# Shaping a nanobody against a bacterial RsbRD domain protein

The target is a bacterial protein containing an RsbT co-antagonist RsbRD N-terminal domain: MSSPQQVRDITLESLLSQKKSAIVRRWLDAILETYPADTAKFLKAQKNQFANPVGSMISEGIEGLFEGILNRMDPEKVSPFLDRVIRIRAVQDFTPTQAIAFVFVLKRLIREELGSDIQKHQLSDELLSIESRIDGLALLSFDIYMKCREQVYEIRATEWKNRLFRLLQKTNMIGEIPEEQPDPKDTNIDSLNEVR

The starting binder is a nanobody: QVQLQESGGGLVQPGGSLRLSCAASGFSIILYIMNWVRQAPEKGLEWVSAIIAVLDLTYYKDSVKGRFTVSRDNAKNTLYLQMNSLKPEDAAQYYCAKFEITPRSGSFYRGQGTQVTVSS

This is the structural model for those sequences.
């Protein structure tokens, strides 16, 4: 015979919602600390977002990402917020570690802000579930990062090829040869017939 | 050298439209985060929109979302801002800006700007 239970159990989602502002603020700070000190100060100080689109886009991205994790959204629906942060950092020439490590920082921040409450309310299984989802987002972040870097490298290679072709055309050393640049000293040779 | 030249500003009535242009030279706009920022009298610079051309991603300040559209023409190395449903609070000097922010450095570079005036 169980007596009626009218007390609502504390959920991990309710604890995360209570601490959202503190966690997201610390999370933003951790991301901005990956920039040089003067740049980090600038990005943190621009509260009205004057000339600070990078800080604003990162802040909005992690806000949406946190809400998506909190609300157990499918990875597909969370991906746009993750894309926002990762693609910006990939364009800024961060290494994979620098660009992606912030995803793992969220796990540390959750444990620091809520560790005692999680233990008090016996929410360890729920925490492991959220941390597993965060790990999945870190893997997705790597996929996003690599695709962005491939696009950046492709554009740089094409621009380099186009610059070389324009230079060689201006000197009348070649026609429009799309693949190989002949040695300028040997410009009389049809490059389609060369194996070099 | 890096040069940015804005044009297309002018006087419009509330609800009107303008299209701003920003011609860039000395660098490829594809490889950088390009921005539109604005400055009203007695105010600081305000970020309006950004484009990451290599990823075909665009971002907007909430107050202009749905009214402004940033775009580019890679062959002309030119950035555009289409501004529709203009309001008096949109009146400002508009600049395009190259933010070169990396783990090693940060720099801000803009042109001379173009004036947008909205009056009845």
């Amino acid at each position: 015979m169980s007596s009626p239970q009218q007390v609502r159990d504390i959920t991990l989602e309710s604890l995360l919602s209570q601490k959202k502002s503190a966690i997201v603020r610390r999370w933003l700070d951790a991301i901005l600390e990956t920039y040089p000190a003067d740049t980090a100060k600038f990005l943190k100080a621009q509260k009205n977002q004057f000339a600070n689109p990078v800080g604003s886009m990162i802040s909005e991205g992690i806000e949406g990402l946190f809400e998506g994790i909190l609300n157990r959204m499918d990875p597909e629906k969370v991906s746009p917020f993750l894309d926002r942060v990762i693609r910006i950092r990939a364009v800024q020439d961060f290494t994979p570690t620098q660009a992606i490590a912030f995803v793992f920082v969220l796990k540390r921040l959750i444990r620091e802000e809520l560790g005692s409450d999680i233990q008090k309310h016996q929410l360890s299984d729920e925490l492991l579930s959220i941390e597993s989802r965060i790990d999945g987002l870190a893997l997705l972040s790597f996929d996003i990062y690599m695709k962005c870097r491939e696009q950046v490298y492709e554009i740089r290679a094409t621009e380099w090829k186009n610059r070389l072709f324009r230079l060689l055309q201006k000197t009348n050393m070649i026609g429009e040869i799309p693949e190989e640049q002949p040695d300028p000293k040997d410009t009389n040779i049809d490059s389609l017939n060369e194996v070099r | 050298q890096v040069q940015l030249q804005e044009s297309g500003g002018g006087l419009v009535q509330p609800g009107g439209s303008l299209r701003l242009s920003c011609a860039a030279s000395g660098f490829s706009i594809i490889l950088y985060i390009m921005n539109w920022v604005r400055q009203a009298p007695e105010k600081g610079l305000e970020w309006v929109s950004a484009i990451i051309a290599v990823l075909d991603l665009t971002y907007y300040k909430d107050s202009v979302k749905g009214r402004f559209t940033v775009s580019r023409d890679n062959a002309k190395n030119t950035l555009y801002l289409q501004m529709n449903s203009l309001k008096p609070e949109d009146a400002a000097q508009y600049y395009c800006a190259k933010f070169e922010i990396t783990p090693r450095s940060g720099s801000f570079y803009r042109g001379q700007g173009t004036q947008v005036t909205v009056s009845s």

The site is mostly helical. The binder's CDR1 reaches target Ile155 and Arg156, CDR2 lies against target Arg87, Val91, Cys148 and Val152, and CDR3 meets target Tyr35 and the stretch from Gln92 to Phe94. Framework Trp47 rests on target Pro53.

Numbering is sequential along each chain and follows no antibody scheme. All structures and changes in binding here come from computation, not experiment.

## Mutant 1

Problem: What does Ile101Leu/Pro103Glu in CDR3 do to the starting design?

Solution: It is predicted to diminish binding sharply. Ile101 originally contacts target Tyr35 and Gln92, and Pro103 contacts target Asp93 and Phe94. The mutant has no reliable pose, but trading a rigid proline for a negative charge near an aspartate is a plausible liability.

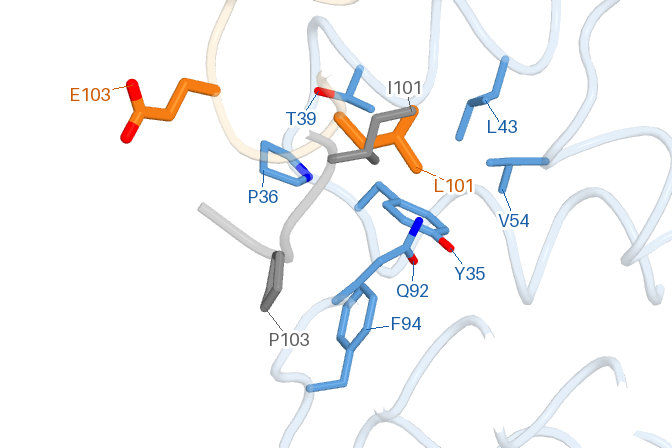
Ile101Leu/Pro103Glu near target Tyr35, Gln92 and Phe94, with old side chains gray, new ones orange and target residues blue. These views use one predicted model apiece and draw its polar contacts as dashes; only those that persist from model to model count as bonds in the text.

## Mutant 2

Problem: How does Ile101Trp/Arg104Ile fare in the same loop?

Solution: This mutant is predicted to bind more weakly. Arg104 only grazes target Pro36, whereas Ile101 sits against target Tyr35 and Gln92. Tryptophan may be too bulky there, though no dependable pose is available to check this.

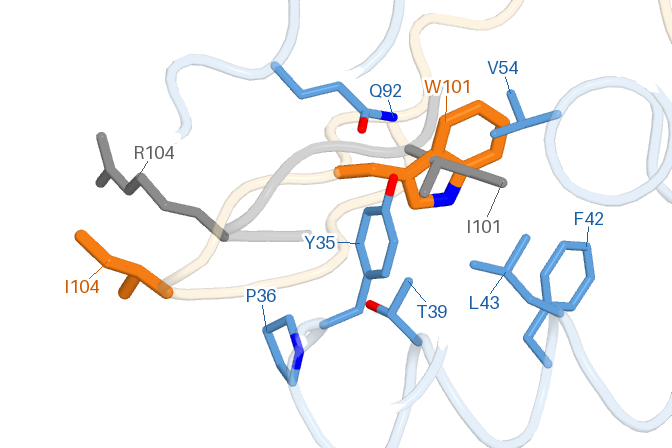
Ile101Trp/Arg104Ile beside target Tyr35, Pro36 and Phe42.

## Mutant 3

Problem: What follows from Ile52Leu/Pro103Leu, in CDR2 and CDR3?

Solution: The pair is predicted to be strongly deleterious. Ile52 lies on target Ile88 and Val91, and Pro103 on target Asp93 and Phe94. Both replacements are nonpolar, which points to shape or loop stiffness, but their placement is uncertain.

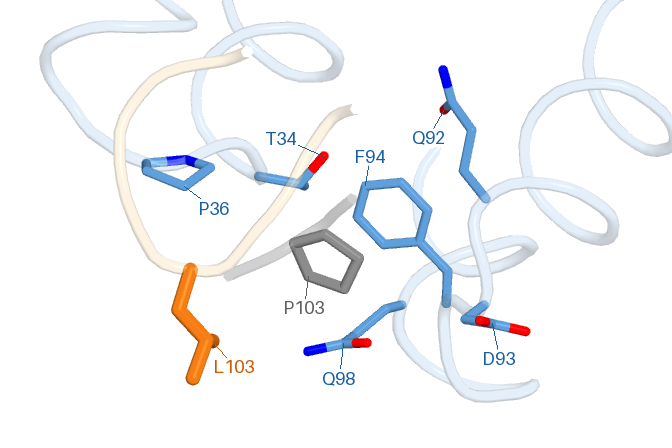
Pro103Leu, overlaid on the earlier pose, near target Asp93 and Phe94.

## Mutant 4

Problem: Does Ile33Leu/Ile101Leu, in CDR1 and CDR3, change binding?

Solution: It is predicted to be neutral, so the starting design remains the current lead. As the binder shifts, position 33 leaves target Val91 and Gln92 to brush target Pro53 and Val54. Leu101 holds target Tyr35 and Val54, and the framework gains target Phe50. These exchanges seem to cancel. Since Leu101 is tolerated here, Pro103Glu is the likelier cause in mutant 1.

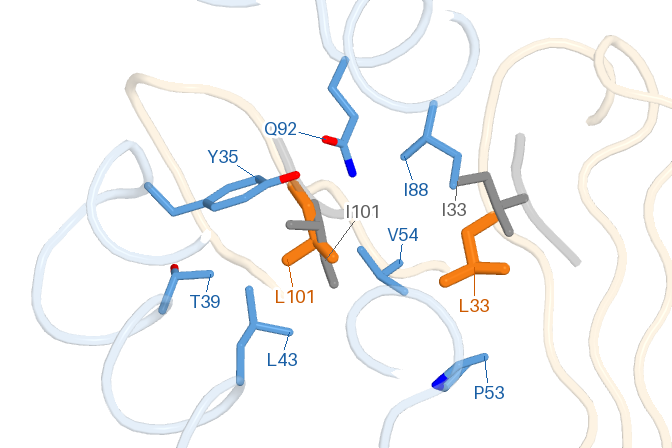
Ile33Leu/Ile101Leu among target Tyr35, Pro53, Val54 and Gln92.

## Mutant 5

Problem: What is the effect of the polar pair Leu31Glu/Ile101Gln?

Solution: It is predicted to diminish binding. Leu31 in CDR1 covers target Ile155 and Arg156, while Ile101 meets target Tyr35. The new contacts cannot be assigned, but polar groups probably cover these surfaces poorly, even with an arginine nearby for the glutamate.

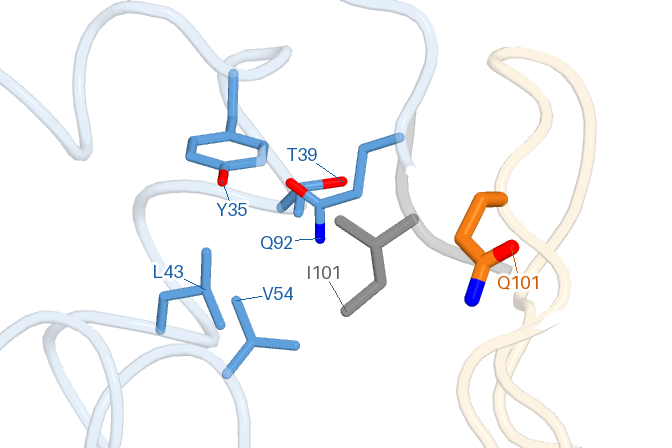
Ile101Gln, superimposed on the earlier pose, with target Tyr35 and Gln92.

## Mutant 6

Problem: How does Tyr59Asp/Pro103Tyr compare with the current lead?

Solution: Weaker binding is predicted, without a trustworthy pose. Tyr59 in CDR2 leans on target Met57 and Arg84, a surface that a short aspartate may not span. Losing the proline beside target Phe94 could also contribute.

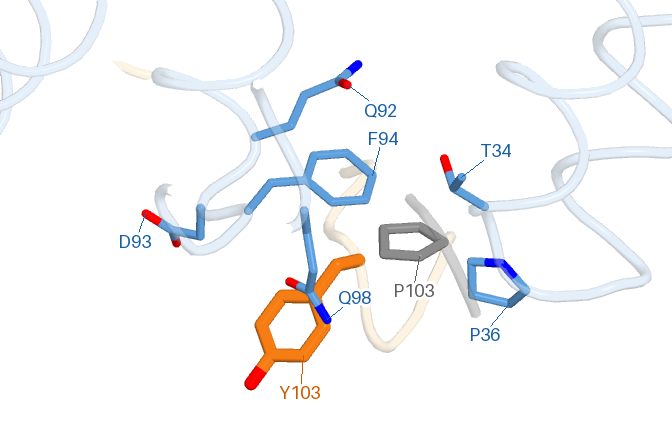
Pro103Tyr beside target Asp93, Phe94 and Gln98.

## Mutant 7

Problem: What happens with Ile30Val/Leu31Gly/Ile33Arg/Leu57Val, across CDR1 and CDR2?

Solution: The mutant is predicted to bind far more weakly and cannot be placed reliably. Side chains shrink against target Ile155, Arg156 and Arg87, and a charge replaces the isoleucine on target Val91. Lost hydrophobic packing is a reasonable inference, though no single substitution can be blamed.

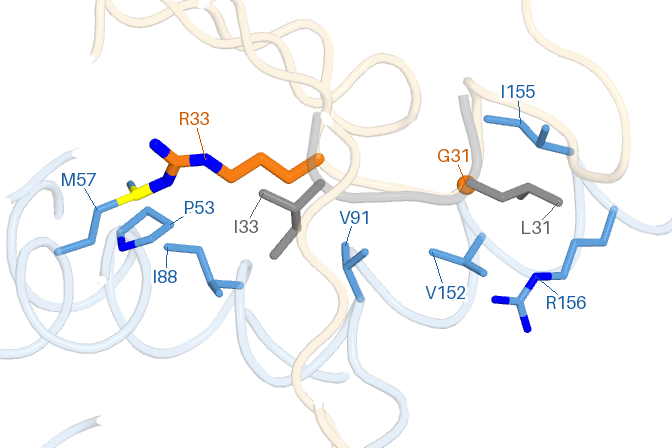
Leu31Gly/Ile33Arg with target Val91, Ile155 and Arg156.

## Mutant 8

Problem: What does Ser28Asn/Ile30Arg do in CDR1?

Solution: It is predicted to boost binding and becomes the current lead. Ser28 has no stable partner, but Asn28 reaches target Glu159 and forms a hydrogen bond, as suits an amide facing a carboxylate. Arg30 preserves the contact with target Ile155, presumably through its aliphatic stem. Binder Ile52 loses target Ile88, while binder Asp62 no longer sits near the like-charged target Glu60, which may also help.

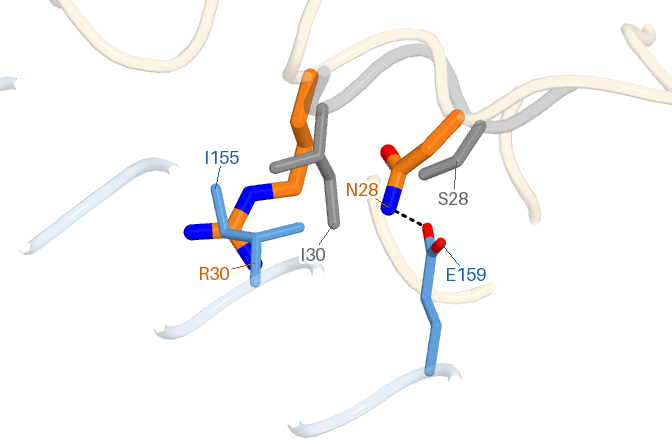
Ser28Asn/Ile30Arg next to target Ile155 and Glu159.

## Mutant 9

Problem: How does the current lead respond to Glu100Asp/Ile101Phe in CDR3?

Solution: Tighter binding is predicted, and both substitutions are carried forward. Ile101 contacts only target Tyr35 in the preceding lead. In a shifted pose, Phe101 adds target Thr39, Phe42 and Leu43, plus a backbone hydrogen bond to target Gln92. The ring seems to suit this largely hydrophobic patch. Neither residue at binder position 100 makes lasting contact, though an indirect effect is possible.

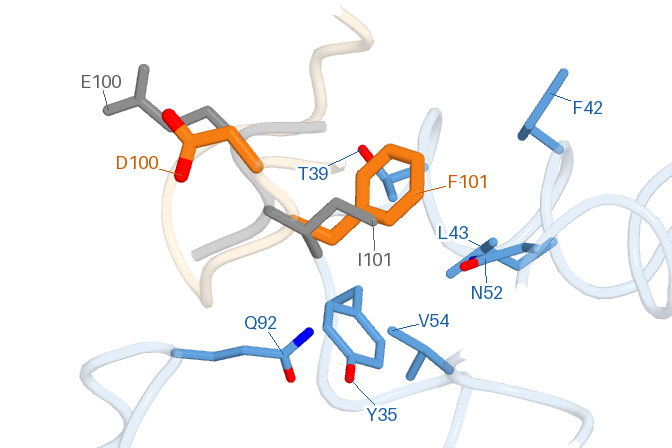
Glu100Asp/Ile101Phe with target Tyr35, Thr39, Phe42 and Leu43.

## Mutant 10

Problem: What comes of Arg30Lys/Leu57Val/Phe101Met/Arg104Glu, spanning all three loops?

Solution: The set is predicted to be deleterious. Lys30 keeps target Ile155 but lacks the salt bridge that Arg30 makes to target Asp186 in the current lead. Met101 covers the same patch as phenylalanine without the backbone bond to target Gln92. Val57 settles against target Arg87, and position 104 still only skims target Pro36. The lost polar interactions may outweigh the packing gained as the pose moves.

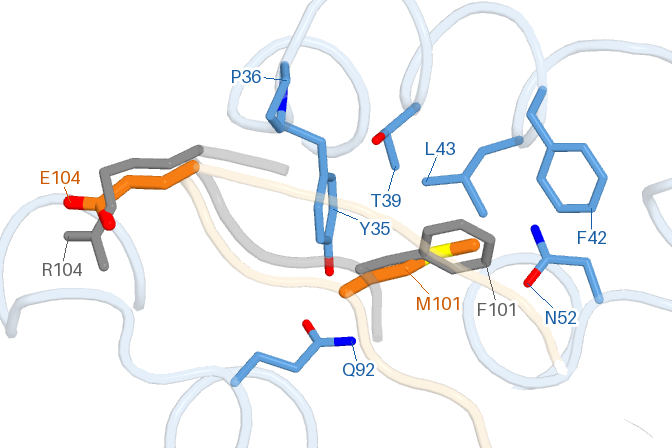
Phe101Met/Arg104Glu near target Tyr35, Pro36, Phe42 and Gln92.

## Mutant 11

Problem: How does Asn35Lys/Phe101Gln affect binding?

Solution: It is predicted to diminish binding greatly, leaving no credible pose. Asn35 in CDR1 lightly touches target Pro53, which offers lysine no countercharge. Glutamine is also likely a poor substitute for the ring against target Phe42 and Leu43.

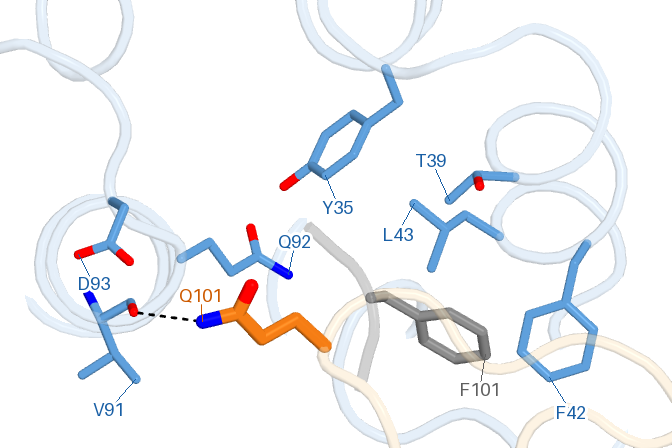
Phe101Gln among target Tyr35, Phe42, Leu43 and Gln92.

## Mutant 12

Problem: What results from Ile33Leu/Ala53Ile/Leu55Ile/Phe99Ser?

Solution: This mutant is predicted to bind more tightly and becomes the current lead. Ile55 in CDR2 retains leucine's contacts with target Arg87, Val91 and Cys148, including the backbone hydrogen bond to the arginine. Binder position 33 stays marginal, position 53 stays out of steady contact, and Ser99 gives up target Pro53. The pose shifts, bringing binder Leu57 onto target Ile88 but breaking the bond from Phe101 to target Gln92. These contacts do not clearly explain the gain.

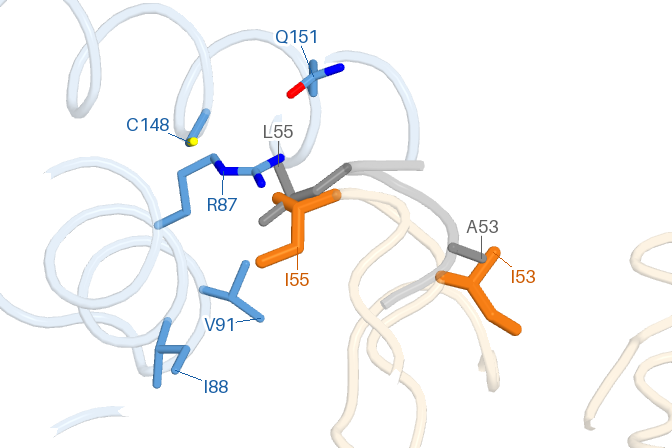
Ala53Ile/Leu55Ile with target Arg87, Val91 and Cys148.

## Mutant 13

Problem: Does Thr102Gln/Tyr109Asp in CDR3 make a difference?

Solution: The pair is predicted to diminish binding. Where threonine makes only glancing contact, Gln102 presses on target Tyr35 and Gln92 and hydrogen-bonds to the latter's backbone. However, binder Phe101 moves from target Tyr35 to Val91 and Gln92, and binder Leu31 and Ile52 lose target Val152 and Val91, respectively. Binder position 109 remains unengaged. The new bond may cost more packing than it is worth.

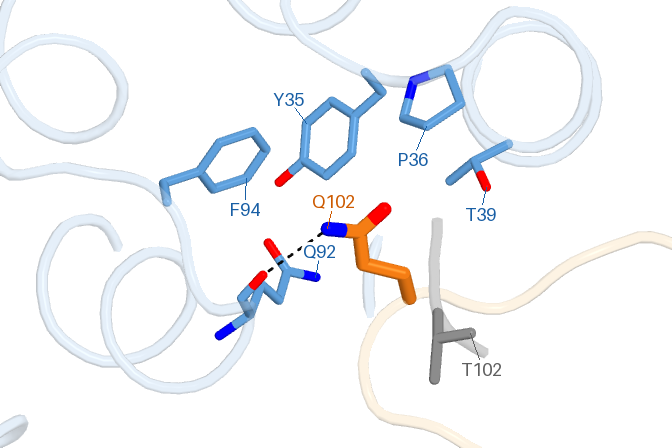
Thr102Gln near target Tyr35 and Gln92, with the earlier binder overlaid on the mutant's pose.

## Mutant 14

Problem: How does Leu31Tyr/Val54Ala/Leu57Glu/Phe101Met perform?

Solution: Much weaker binding is predicted, and the pose is unresolved. In the current lead, binder Leu31 and Val54 share target Val152 and Ile155, Leu57 covers target Met57 and Ile88, and Phe101 occupies the patch around target Phe42. Resizing these side chains and adding a charge probably disturbs several hydrophobic contacts together.

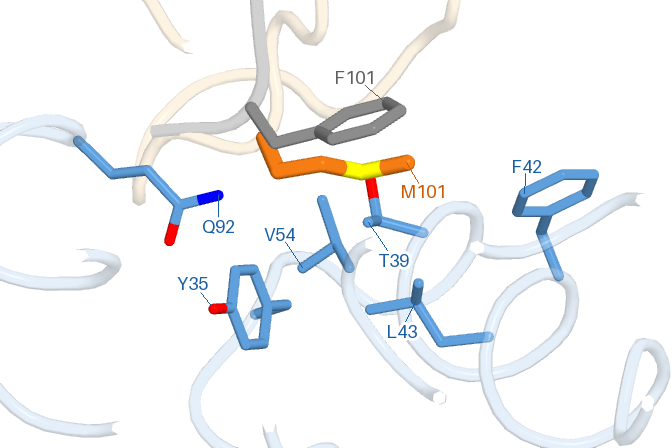
Phe101Met beside target Tyr35, Phe42 and Leu43.

## Mutant 15

Problem: What do the glutamates of Ile55Glu/Tyr109Glu do?

Solution: They are predicted to be deleterious. Although it could in principle pair with target Arg87, Glu55 merely brushes it, losing the backbone bond and the packing on target Val91 and Cys148. Binder position 109 has no stable partner before or after, so position 55 is the likelier cause.

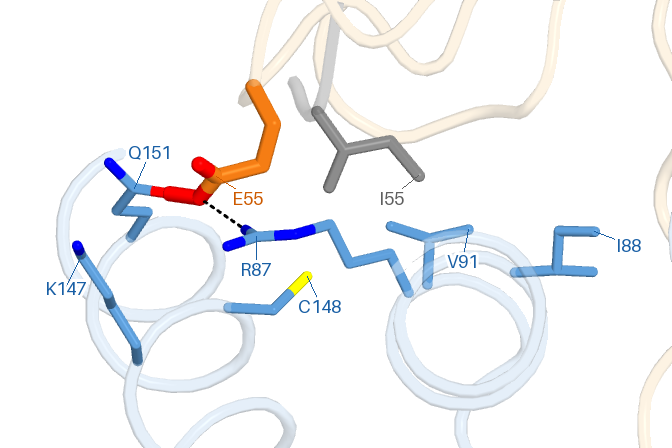
Ile55Glu near target Arg87, Val91 and Cys148.

## Mutant 16

Problem: Where does Val54Leu/Phe101Ile stand against the current lead?

Solution: It is predicted to be neutral and is not kept. Leu54 exchanges target Gln151 for Val91 while retaining target Val152 and Ile155. Ile101 leaves the aromatic patch for target Val91 and a backbone bond to target Gln92. Binder Thr102 and Pro103 take over target Tyr35 and Phe42, with the proline leaving target Asp93 and Phe94. This rearrangement appears to compensate for the missing ring.

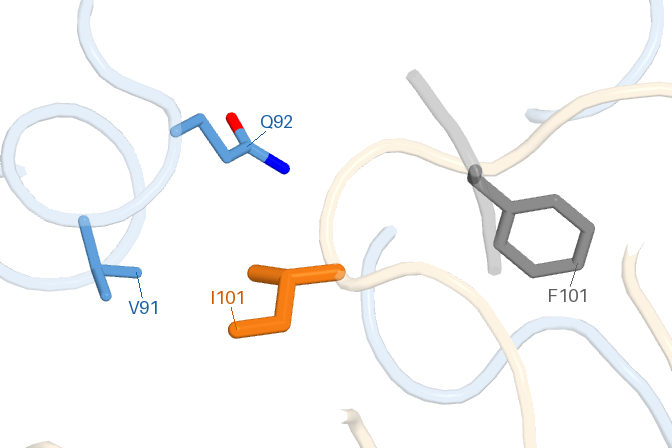
Phe101Ile near target Val91 and Gln92, with the earlier binder overlaid on the mutant's pose.

## What the target wants

The best design is mutant 12, which carries Ser28Asn/Ile30Arg/Ile33Leu/Ala53Ile/Leu55Ile/Phe99Ser/Glu100Asp/Ile101Phe. It is predicted to bind far more tightly than the start, with moderate confidence in the modelled interface.

Its sequence is: QVQLQESGGGLVQPGGSLRLSCAASGFNIRLYLMNWVRQAPEKGLEWVSAIIIVIDLTYYKDSVKGRFTVSRDNAKNTLYLQMNSLKPEDAAQYYCAKSDFTPRSGSFYRGQGTQVTVSS

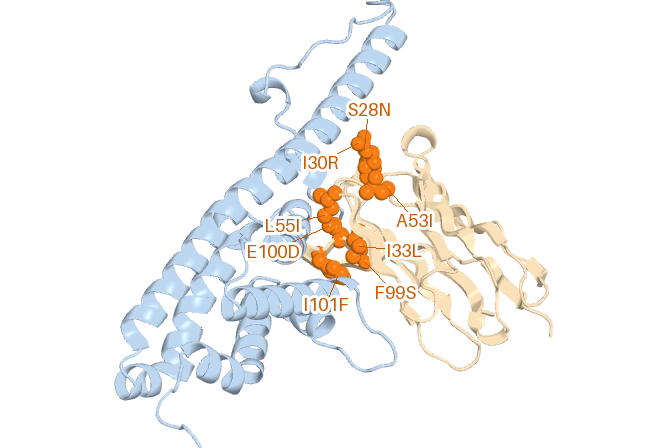
The final complex, with the target pale blue, the binder pale orange and side chains that differ from the start as orange spheres.

The predictions favor a broad hydrophobic face with a polar edge. Aliphatic side chains at binder positions 31 and 54 cover target Val152 and Ile155, while those at 52, 55 and 57 cover the surface around target Ile88, Val91 and Cys148. Binder Trp47 and Tyr59 supply aromatic packing on target Pro53. At the edge, Asn28 hydrogen-bonds to target Glu159 and is favored together with Arg30.

In CDR3, the predictions favor Phe101 against target Tyr35, Phe42 and Leu43, although isoleucine paired with binder Leu54 does about as well. They also favor keeping Pro103, since every mutant replacing it is predicted to bind more weakly.

The changes to avoid are acidic side chains at binder positions 31, 55, 57 and 59, glutamine at 101, and new hydrogen bonds that displace existing packing. Because every mutant combines substitutions, each of these preferences remains an inference.